# Mutating a minibinder against archaeal CGI-121

The target is the archaeal kinase binding protein CGI-121. Its site is a patch of helices bordered by a loop, mixing charged and nonpolar side chains. The binder is a 94-residue miniprotein. All structures and outcomes here are computed predictions, and real binding may differ.

Target sequence: MNVQVIGIKGELGFDDIIKHFTRLGGDVILFDHDVVCGRDHILSAVMHAERAMIEGTNRSKTLLTETILYAAGDRQIGRAIEKMRPKDGNKGMVAVLFDIDDPKLDMIGMKRCDEIMESSYSKAEKLGADMFGGISSEDAALEHVAMADLLKQ

Starting binder: MPTLVLTREERARLDRRVVFVFLARLELDGGELPITPREFLSDRTISASAEVERIEPLGDGTYRVTFRLRLEYREDGEVRVYEATATLVLRDRR

Folding the sequences together gives this model.
Amino acid sequence: MNVQVIGIKGELGFDDIIKHFTRLGGDVILFDHDVVCGRDHILSAVMHAERAMIEGTNRSKTLLTETILYAAGDRQIGRAIEKMRPKDGNKGMVAVLFDIDDPKLDMIGMKRCDEIMESSYSKAEKLGADMFGGISSEDAALEHVAMADLLKQ
Amino acid sequence: MPTLVLTREERARLDRRVVFVFLARLELDGGELPITPREFLSDRTISASAEVERIEPLGDGTYRVTFRLRLEYREDGEVRVYEATATLVLRDRR
């Protein structure tokens, strides 16, 4: 399975973006860029979700939903989706592409903009990541991903 | 700006965070792990430390800090020790 994490900008709505990537033969998750703390944050979430699906420890029925749980650092599906979903009026999103080689963004009038994935203190705060000890926002997000596995916290 | 003074417990907390981040990054890079980040958070971990070897100021209130890591853990009923070097960027927080 091939996985890419990219930043995208444009005016196209959520459902039409999903349709585009589905037509390309793969799957996509769209995240609010304001809660993404670097590409590694999302790649770590994918890796944890893949392991959970293989080991049968998954909380949700699909890899895509499981990835959302880990990215949010939350075991509650509804809370995780609400935190991570793109918000109204947001023109920038982080897309996780499964089994898609060329995203062909020009076909839908969108542009690649990986800079919107750049981590910051504000994004880590919105995500709920723990910044104790002066740890960078990107590193804090990596630890936060594992919080989805800590039952009874 | 206030300088953060860490208690013994806070220092131990920071040490575990540094080791965790190292393991998470090693896993992302496809490297060979002594234990996974998830296993590190379990009772398989006996102790973890991140001793400062080098501090390089970056000039914006952040520092590139090189740590010597030591991780003591259980594997198949035995105690194992893993050592590594990791570099993180830290900010001197309140």
């Amino acid at each position: 399975m091939n996985v890419q994490v990219i930043g995208i900008k444009g005016e196209l709505g959520f459902d039409d973006i999903i349709k585009h990537f589905t037509r390309l033969g793969g799957d996509v998750i769209l995240f609010d860029h304001d809660v993404v703390c670097g590409r590694d944050h999302i790649l770590s979430a994918v890796m944890h979700a893949e392991r959970a699906m293989i080991e049968g420890t998954n909380r949700s029925k699909t890899l895509l939903t499981e990835t959302i749980l880990y990215a949010a650092g939350d075991r509650q599906i509804g809370r995780a989706i609400e935190k991570m979903r793109p918000k109204d009026g947001n023109k920038g999103m982080v897309a996780v592409l499964f089994d898609i080689d060329d995203p062909k963004l020009d076909m839908i009038g969108m542009k690649r903009c990986d800079e919107i994935m750049e981590s910051s203190y504000s994004k880590a705060e919105k995500l709920g990541a723990d910044m104790f000890g002066g740890i960078s926002s990107e590193d804090a997000a990596l630890e936060h991903v594992a919080m989805a596995d800590l039952l009874k916290q | 700006m206030p300088t953060l003074v860490l208690t013994r417990e806070e220092r131990a907390r920071l040490d575990r965070r540094v080791v965790f981040v190292f393991l998470a990054r090693l896993e992302l890079d496809g490297g060979e792990l002594p234990i996974t980040p998830r296993e590190f958070l379990s009772d398989r971990t006996i102790s973890a430390s991140a001793e400062v070897e080098r501090i390089e100021p970056l000039g914006d209130g952040t520092y590139r800090v090189t740590f010597r890591l030591r991780l003591e853990y259980r594997e198949d009923g035995e105690v194992r020790v893993y050592e590594a070097t990791a570099t993180l960027v830290l900010r001197d927080r309140r």

Each step mutates the reference, meaning the best design so far. Mutated residues are always the binder's.

## E27->L/V89->I/L90->K

On helix 1, E27 lies against the target's M47 and forms a salt bridge with its R51. On strand 3, V89 grazes the target's G134 and S136, and L90 rests on I135. Is this variant a predicted gain, a loss or neutral for binding?

A loss. The binder shifts, and K90 pairs with target D130 and E143, but L27 and I89 find no steady partner. The new charge pairs apparently cannot repay what is given up.

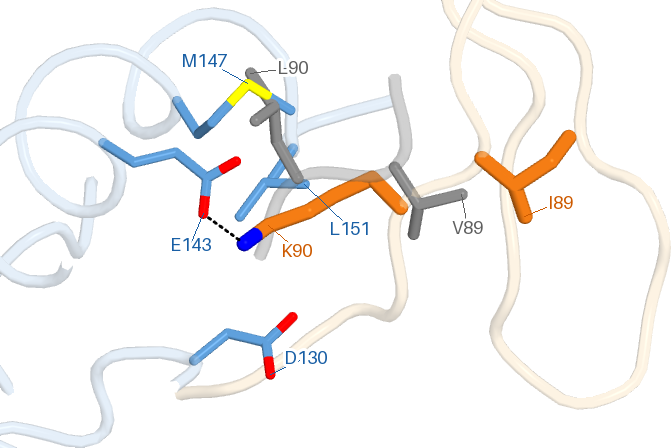
L90->K and V89->I near target D130, E143 and M147, with the old binder laid onto the new pose (old side chains gray, new ones orange, target residues blue). Throughout, dashed lines are the polar contacts of just the one model drawn; some don't hold up in repeat predictions, and the text doesn't count them.

## L6->F/R17->L/V89->E

L6 is in a loop with no lasting target contact, and V89 only skims the target. R17, on helix 1, hydrogen-bonds to the target backbone at D130 and F132, leans on I135 and pairs with E143. Is the variant expected to hold on more tightly?

Seemingly not; its grip loosens greatly, and it cannot be placed with confidence. Leucine cannot make R17's polar bonds, a plausible cause, though the other mutations may contribute.

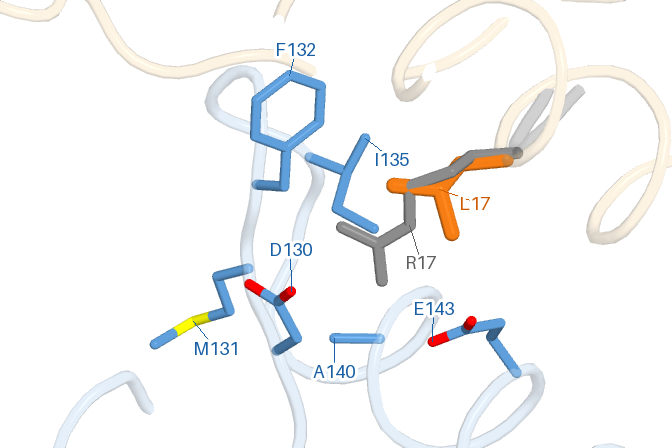
R17->L beside target D130, F132, I135 and E143.

## E10->P/R17->M

E10, on helix 1, touches the target's F132, while R17 ties that same loop to E143. Is this variant predicted to bind worse than the reference?

Yes, far worse, with no reliable placement. Methionine lacks arginine's hydrogen-bonding tip and proline tends to disrupt helices, so either could be responsible.

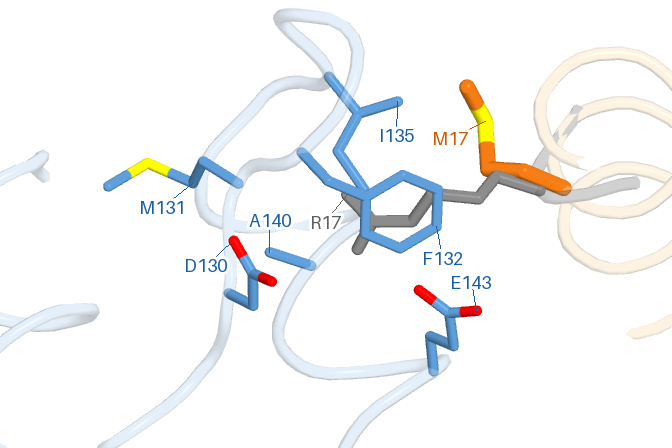
R17->M beside target D130, F132, I135 and E143.

## E27->Y/L90->N/R91->N

E27 meets the target's M47 and R51, L90 covers its I135, and R91 makes a backbone hydrogen bond with its G134. Do these mutations hurt or help predicted binding?

They hurt. None of the new residues keeps a steady contact, so the binder probably suffers from letting go in two places, helix 1 and strand 3.

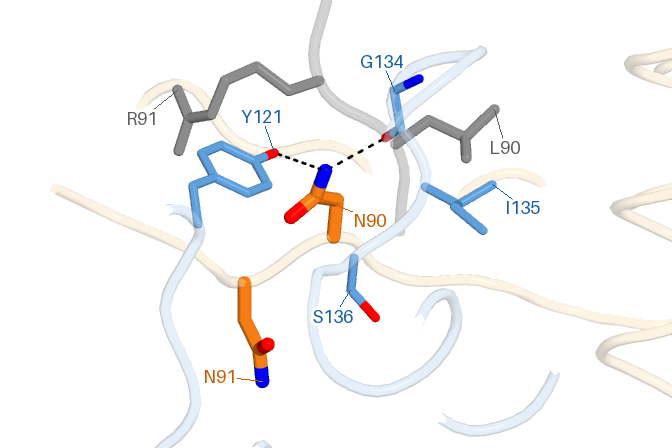
L90->N and R91->N near target G134, I135 and S136, with the old binder laid onto the new pose.

## R13->K/F20->L/V21->I/L90->T

Along helix 1, R13 pairs with target D130 and touches F132, F20 lies over E143 and A146, and V21 meets D139. L90 sits on target I135. Should we expect a gain, a loss or no change in binding?

A large loss, and no trustworthy arrangement emerges. The swaps look mild, but together they may spoil the fit at several points.

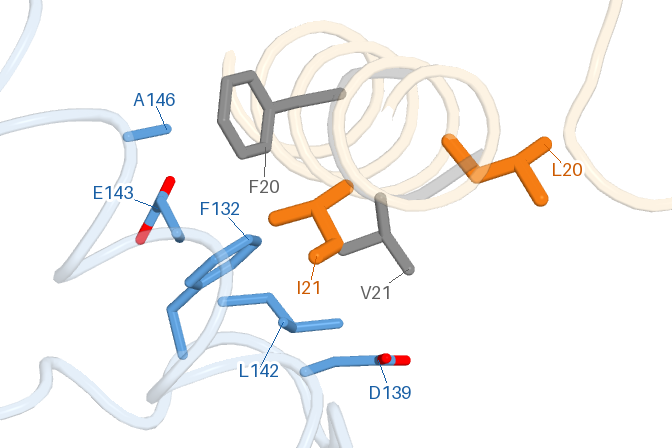
V21->I and F20->L facing target D139, L142, E143 and A146.

## E10->R/A24->V/R38->Q

E10 touches target F132, and A24 on helix 1 has no steady partner. R38, on helix 2, brushes the target's E55, T57 and D149. Does the modelled grip tighten?

Seemingly not; it loosens. The binder shifts, R10 still meets F132, V24 just reaches target L142 and A146, and Q38 skims A146, D149 and L150. Removing a positive charge near acidic residues may matter, but the contacts give no clear explanation.

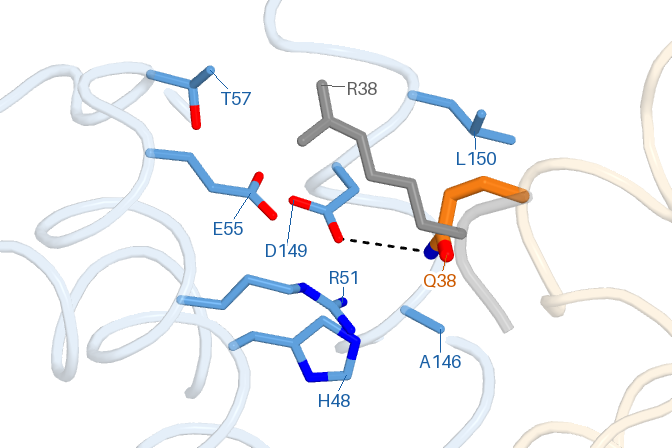
R38->Q near target R51, E55, T57 and D149.

## L90->F/R91->E

L90 contacts the target's I135, and the backbone of R91 bonds to its G134. Is predicted binding worse than the reference's?

No, it's better, and this becomes the reference. The binder resettles with F90 spread across target G133, G134 and I135. E91 keeps the backbone bond, and V89 adds another to target S136. A flat ring probably suits the exposed backbone of the two glycines, though the mutations are not tried separately.

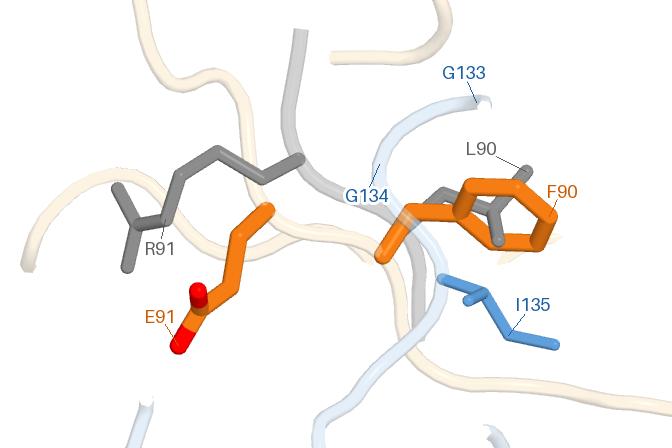
L90->F and R91->E along target G133, G134 and I135.

## R13->Q/R38->F/V89->I/E91->R

R13 pairs with target D130. R38 now pairs with the target's E55 and D149, despite lying near its positive R51. V89 and E91 bond to the target loop's backbone. Is this set expected to hurt or help binding?

It hurts badly. Q13 only grazes the loop, F38 merely leans on D149, and I89 loses its backbone bond, although R91 keeps its own. The lost salt bridges are a likely cause.

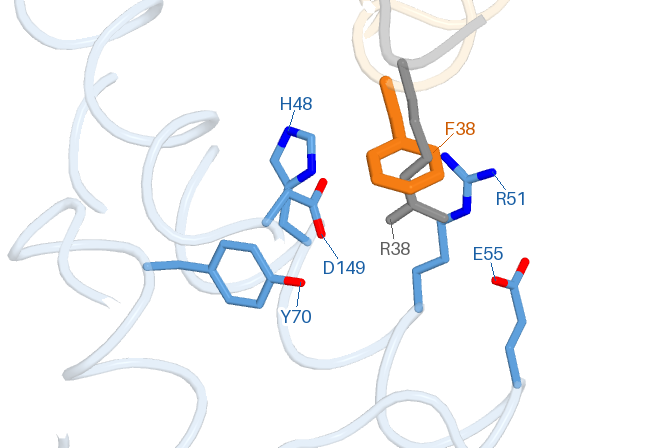
R38->F near target R51, E55 and D149.

## V5->S/V89->I

V5 sits in a loop without a steady target contact, while V89 shares a backbone bond with target S136. Is the predicted result a gain, a loss or neutral?

A large loss. The binder docks differently, with S5 against the target's M1, N2 and V3, and I89 out of contact. The contacts do not explain why such small changes move it.

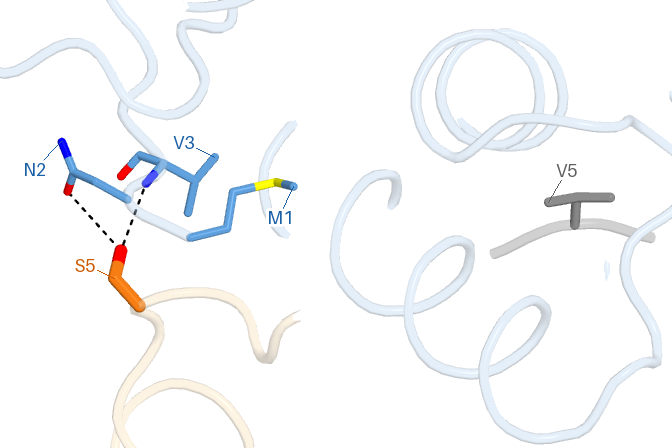
V5->S by target M1, N2 and V3, with the old binder laid onto the new pose.

## T3->P/L41->A/R93->P

Loop residue T3 brushes target G133, and L41 on helix 2 contacts M147 and L150. R93, also in a loop, lies against target Y121 and M131, bonding to the latter's backbone. Is a tighter hold predicted?

Seemingly yes, and these mutations join the reference. P3 settles on G133, A41 keeps L150, and F20 now reaches L150 too, while P93 loses contact. The prolines may stiffen the binder's ends, and alanine may make room for F20.

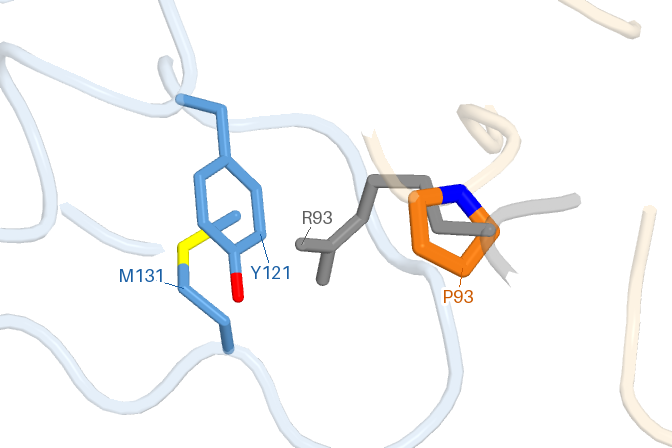
R93->P near target Y121 and M131.

## P3->I/E10->K/R17->F/F20->Y

P3 touches target G133 and E10 touches F132. R17 links the target loop to E143, and F20 spans E143, A146, M147 and L150. Is the variant expected to bind worse?

No, the two are comparable, and the reference stays. I3 keeps G133, K10 loses F132, Y20 loses L150, and strand 3 trades some contacts. F17 covers target F132, I135, D139 and E143, while R13 picks up a salt bridge to E143. Broad aromatic contact and this replacement charge pair may together make up for R17.

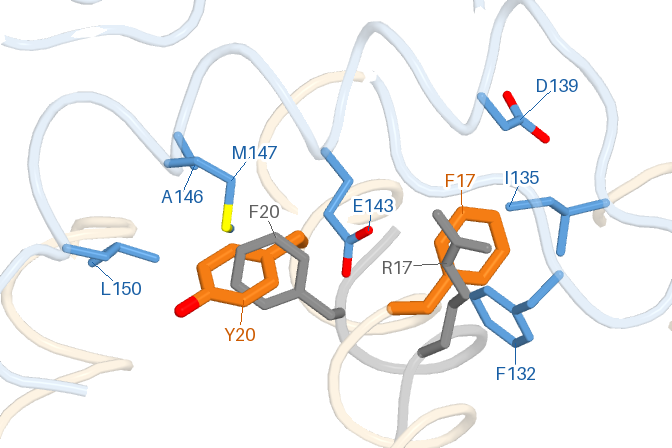
R17->F and F20->Y against target F132, I135, E143 and A146.

## R17->Q/F90->S

R17 bonds to the target loop and E143, and F90 covers the target's G133 to I135. Do the mutations hurt or help modelled binding?

They hurt greatly. Q17 still hydrogen-bonds to E143 and the D130 backbone, and S90 bonds to the G134 backbone, but P3 leaves G133. These smaller polar residues probably cannot replace both a salt bridge and a ring's surface.

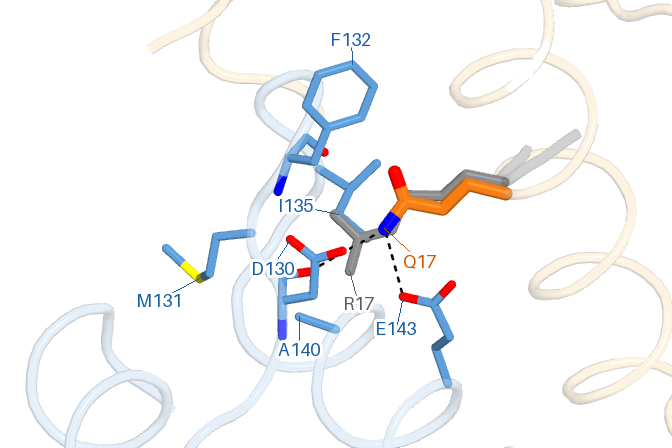
R17->Q among target D130, F132, I135 and E143.

## R17->Q/F20->M/V21->L/R94->Y

R17 and F20 flank the target's E143, V21 meets its D139, and the terminal R94 skims its Y121. Does the prediction show a gain, a loss or no change?

A large loss. Q17 keeps hydrogen bonds without the salt bridge, M20 touches only target A146, and Y94 has no steady partner. L21 reaches further, to L142 and E143, but that seemingly cannot offset the losses at 17 and 20.

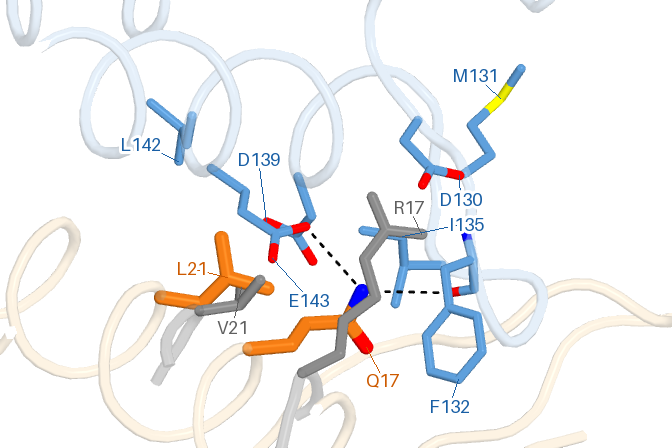
R17->Q and V21->L near target F132, D139, L142 and E143.

## R13->K/F20->I/L28->W/R94->Q

R13 pairs with target D130, F20 lies across the helix bearing A146, and R94 brushes Y121. L28, on helix 1, nestles against the target's D40, L43 and S44. Is the variant predicted to grip more tightly?

Seemingly not; its grip is far looser. It binds in another orientation, with W28 on target F132 and G133, Q94 grazing the target's R79, and K13 and I20 disengaged. Tryptophan may be too bulky for leucine's place, though the other changes could also dislodge the binder.

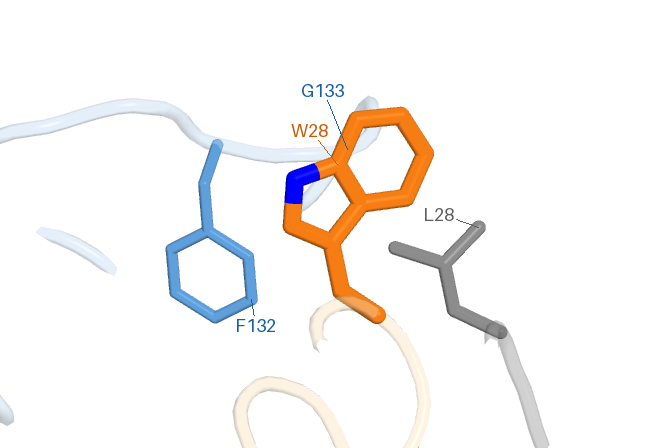
L28->W by target F132 and G133, with the old binder laid onto the new pose.

## R25->F/V89->Y

R25, on helix 1, pairs with the target's D40 and D139 and touches its L142. V89 lies against target S136, bonded backbone to backbone. Is computed binding worse than the reference's?

Yes, much worse, and the complex cannot be modelled confidently. Phenylalanine cannot pair with the two aspartates, and tyrosine may crowd the strand.

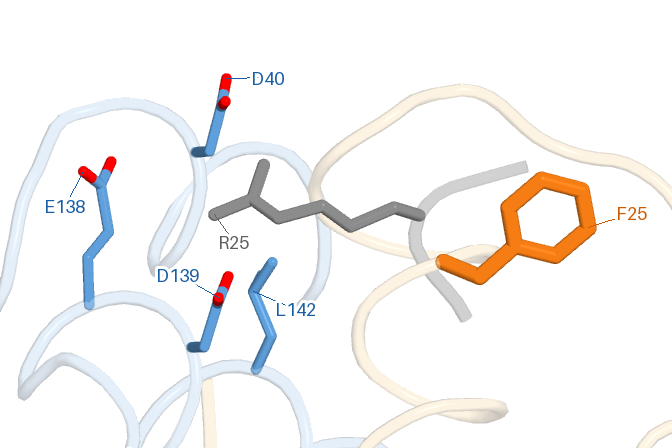
R25->F near target D40, D139 and L142, with the variant laid onto the earlier design's pose.

## E10->Q/A24->I/D29->N/V89->I

E10 touches target F132 and V89 bonds to S136, while A24 and D29 on helix 1 have no steady partners. Should these mutations hurt or help binding, by the prediction?

They help, and the variant becomes the reference. I24 reaches target L142 and A146, Q10 and I89 keep the old contacts, N29 stays clear, and F20 gives up L150. Isoleucine plausibly fills a nonpolar gap that valine only skimmed. Shedding two negative charges may also suit this acidic site.

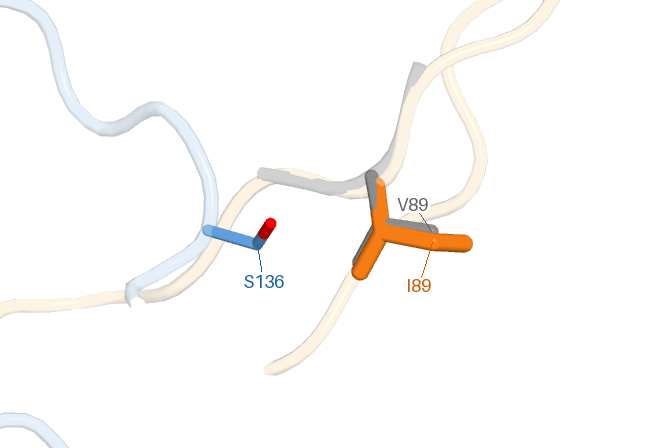
V89->I beside target S136.

## The resulting design

The best design carries T3->P/E10->Q/A24->I/D29->N/L41->A/V89->I/L90->F/R91->E/R93->P. It is predicted to bind far better than the start, with a confidently modelled interface.

Final binder: MPPLVLTREQRARLDRRVVFVFLIRLELNGGELPITPREFASDRTISASAEVERIEPLGDGTYRVTFRLRLEYREDGEVRVYEATATLIFEDPR

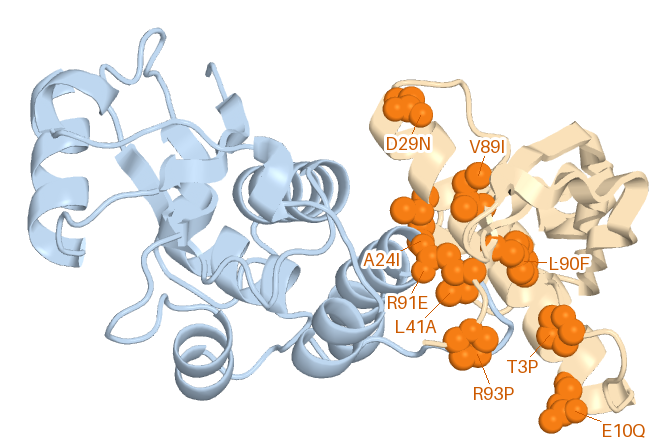
The whole final complex, with the target pale blue, the binder pale orange and side chains that differ from the start as orange spheres.

## What does this target want from a binder?

The predictions favor arginines at binder positions 13, 17, 25 and 38, facing the target's D130, E143, D40, D139, E55 and D149, plus glutamate at 27 for its R51. Phenylalanine at 17 is tolerated in a variant where R13 takes over E143.

They also favor nonpolar cover: an aromatic ring at binder position 20 over target A146 and M147, isoleucine at 24 against L142, and leucine at 28 by the target's L43. Binder strand 3 does best with backbone bonds from 89 and 91 to target S136 and G134, and phenylalanine at 90 between them.

The changes to avoid are polar residues at 90, nonaromatic ones at 20, and removing salt bridges without compensation. Since every step combines mutations, each of these preferences is an inference, and context matters: V89->I appears in three losing variants as well as in the best design.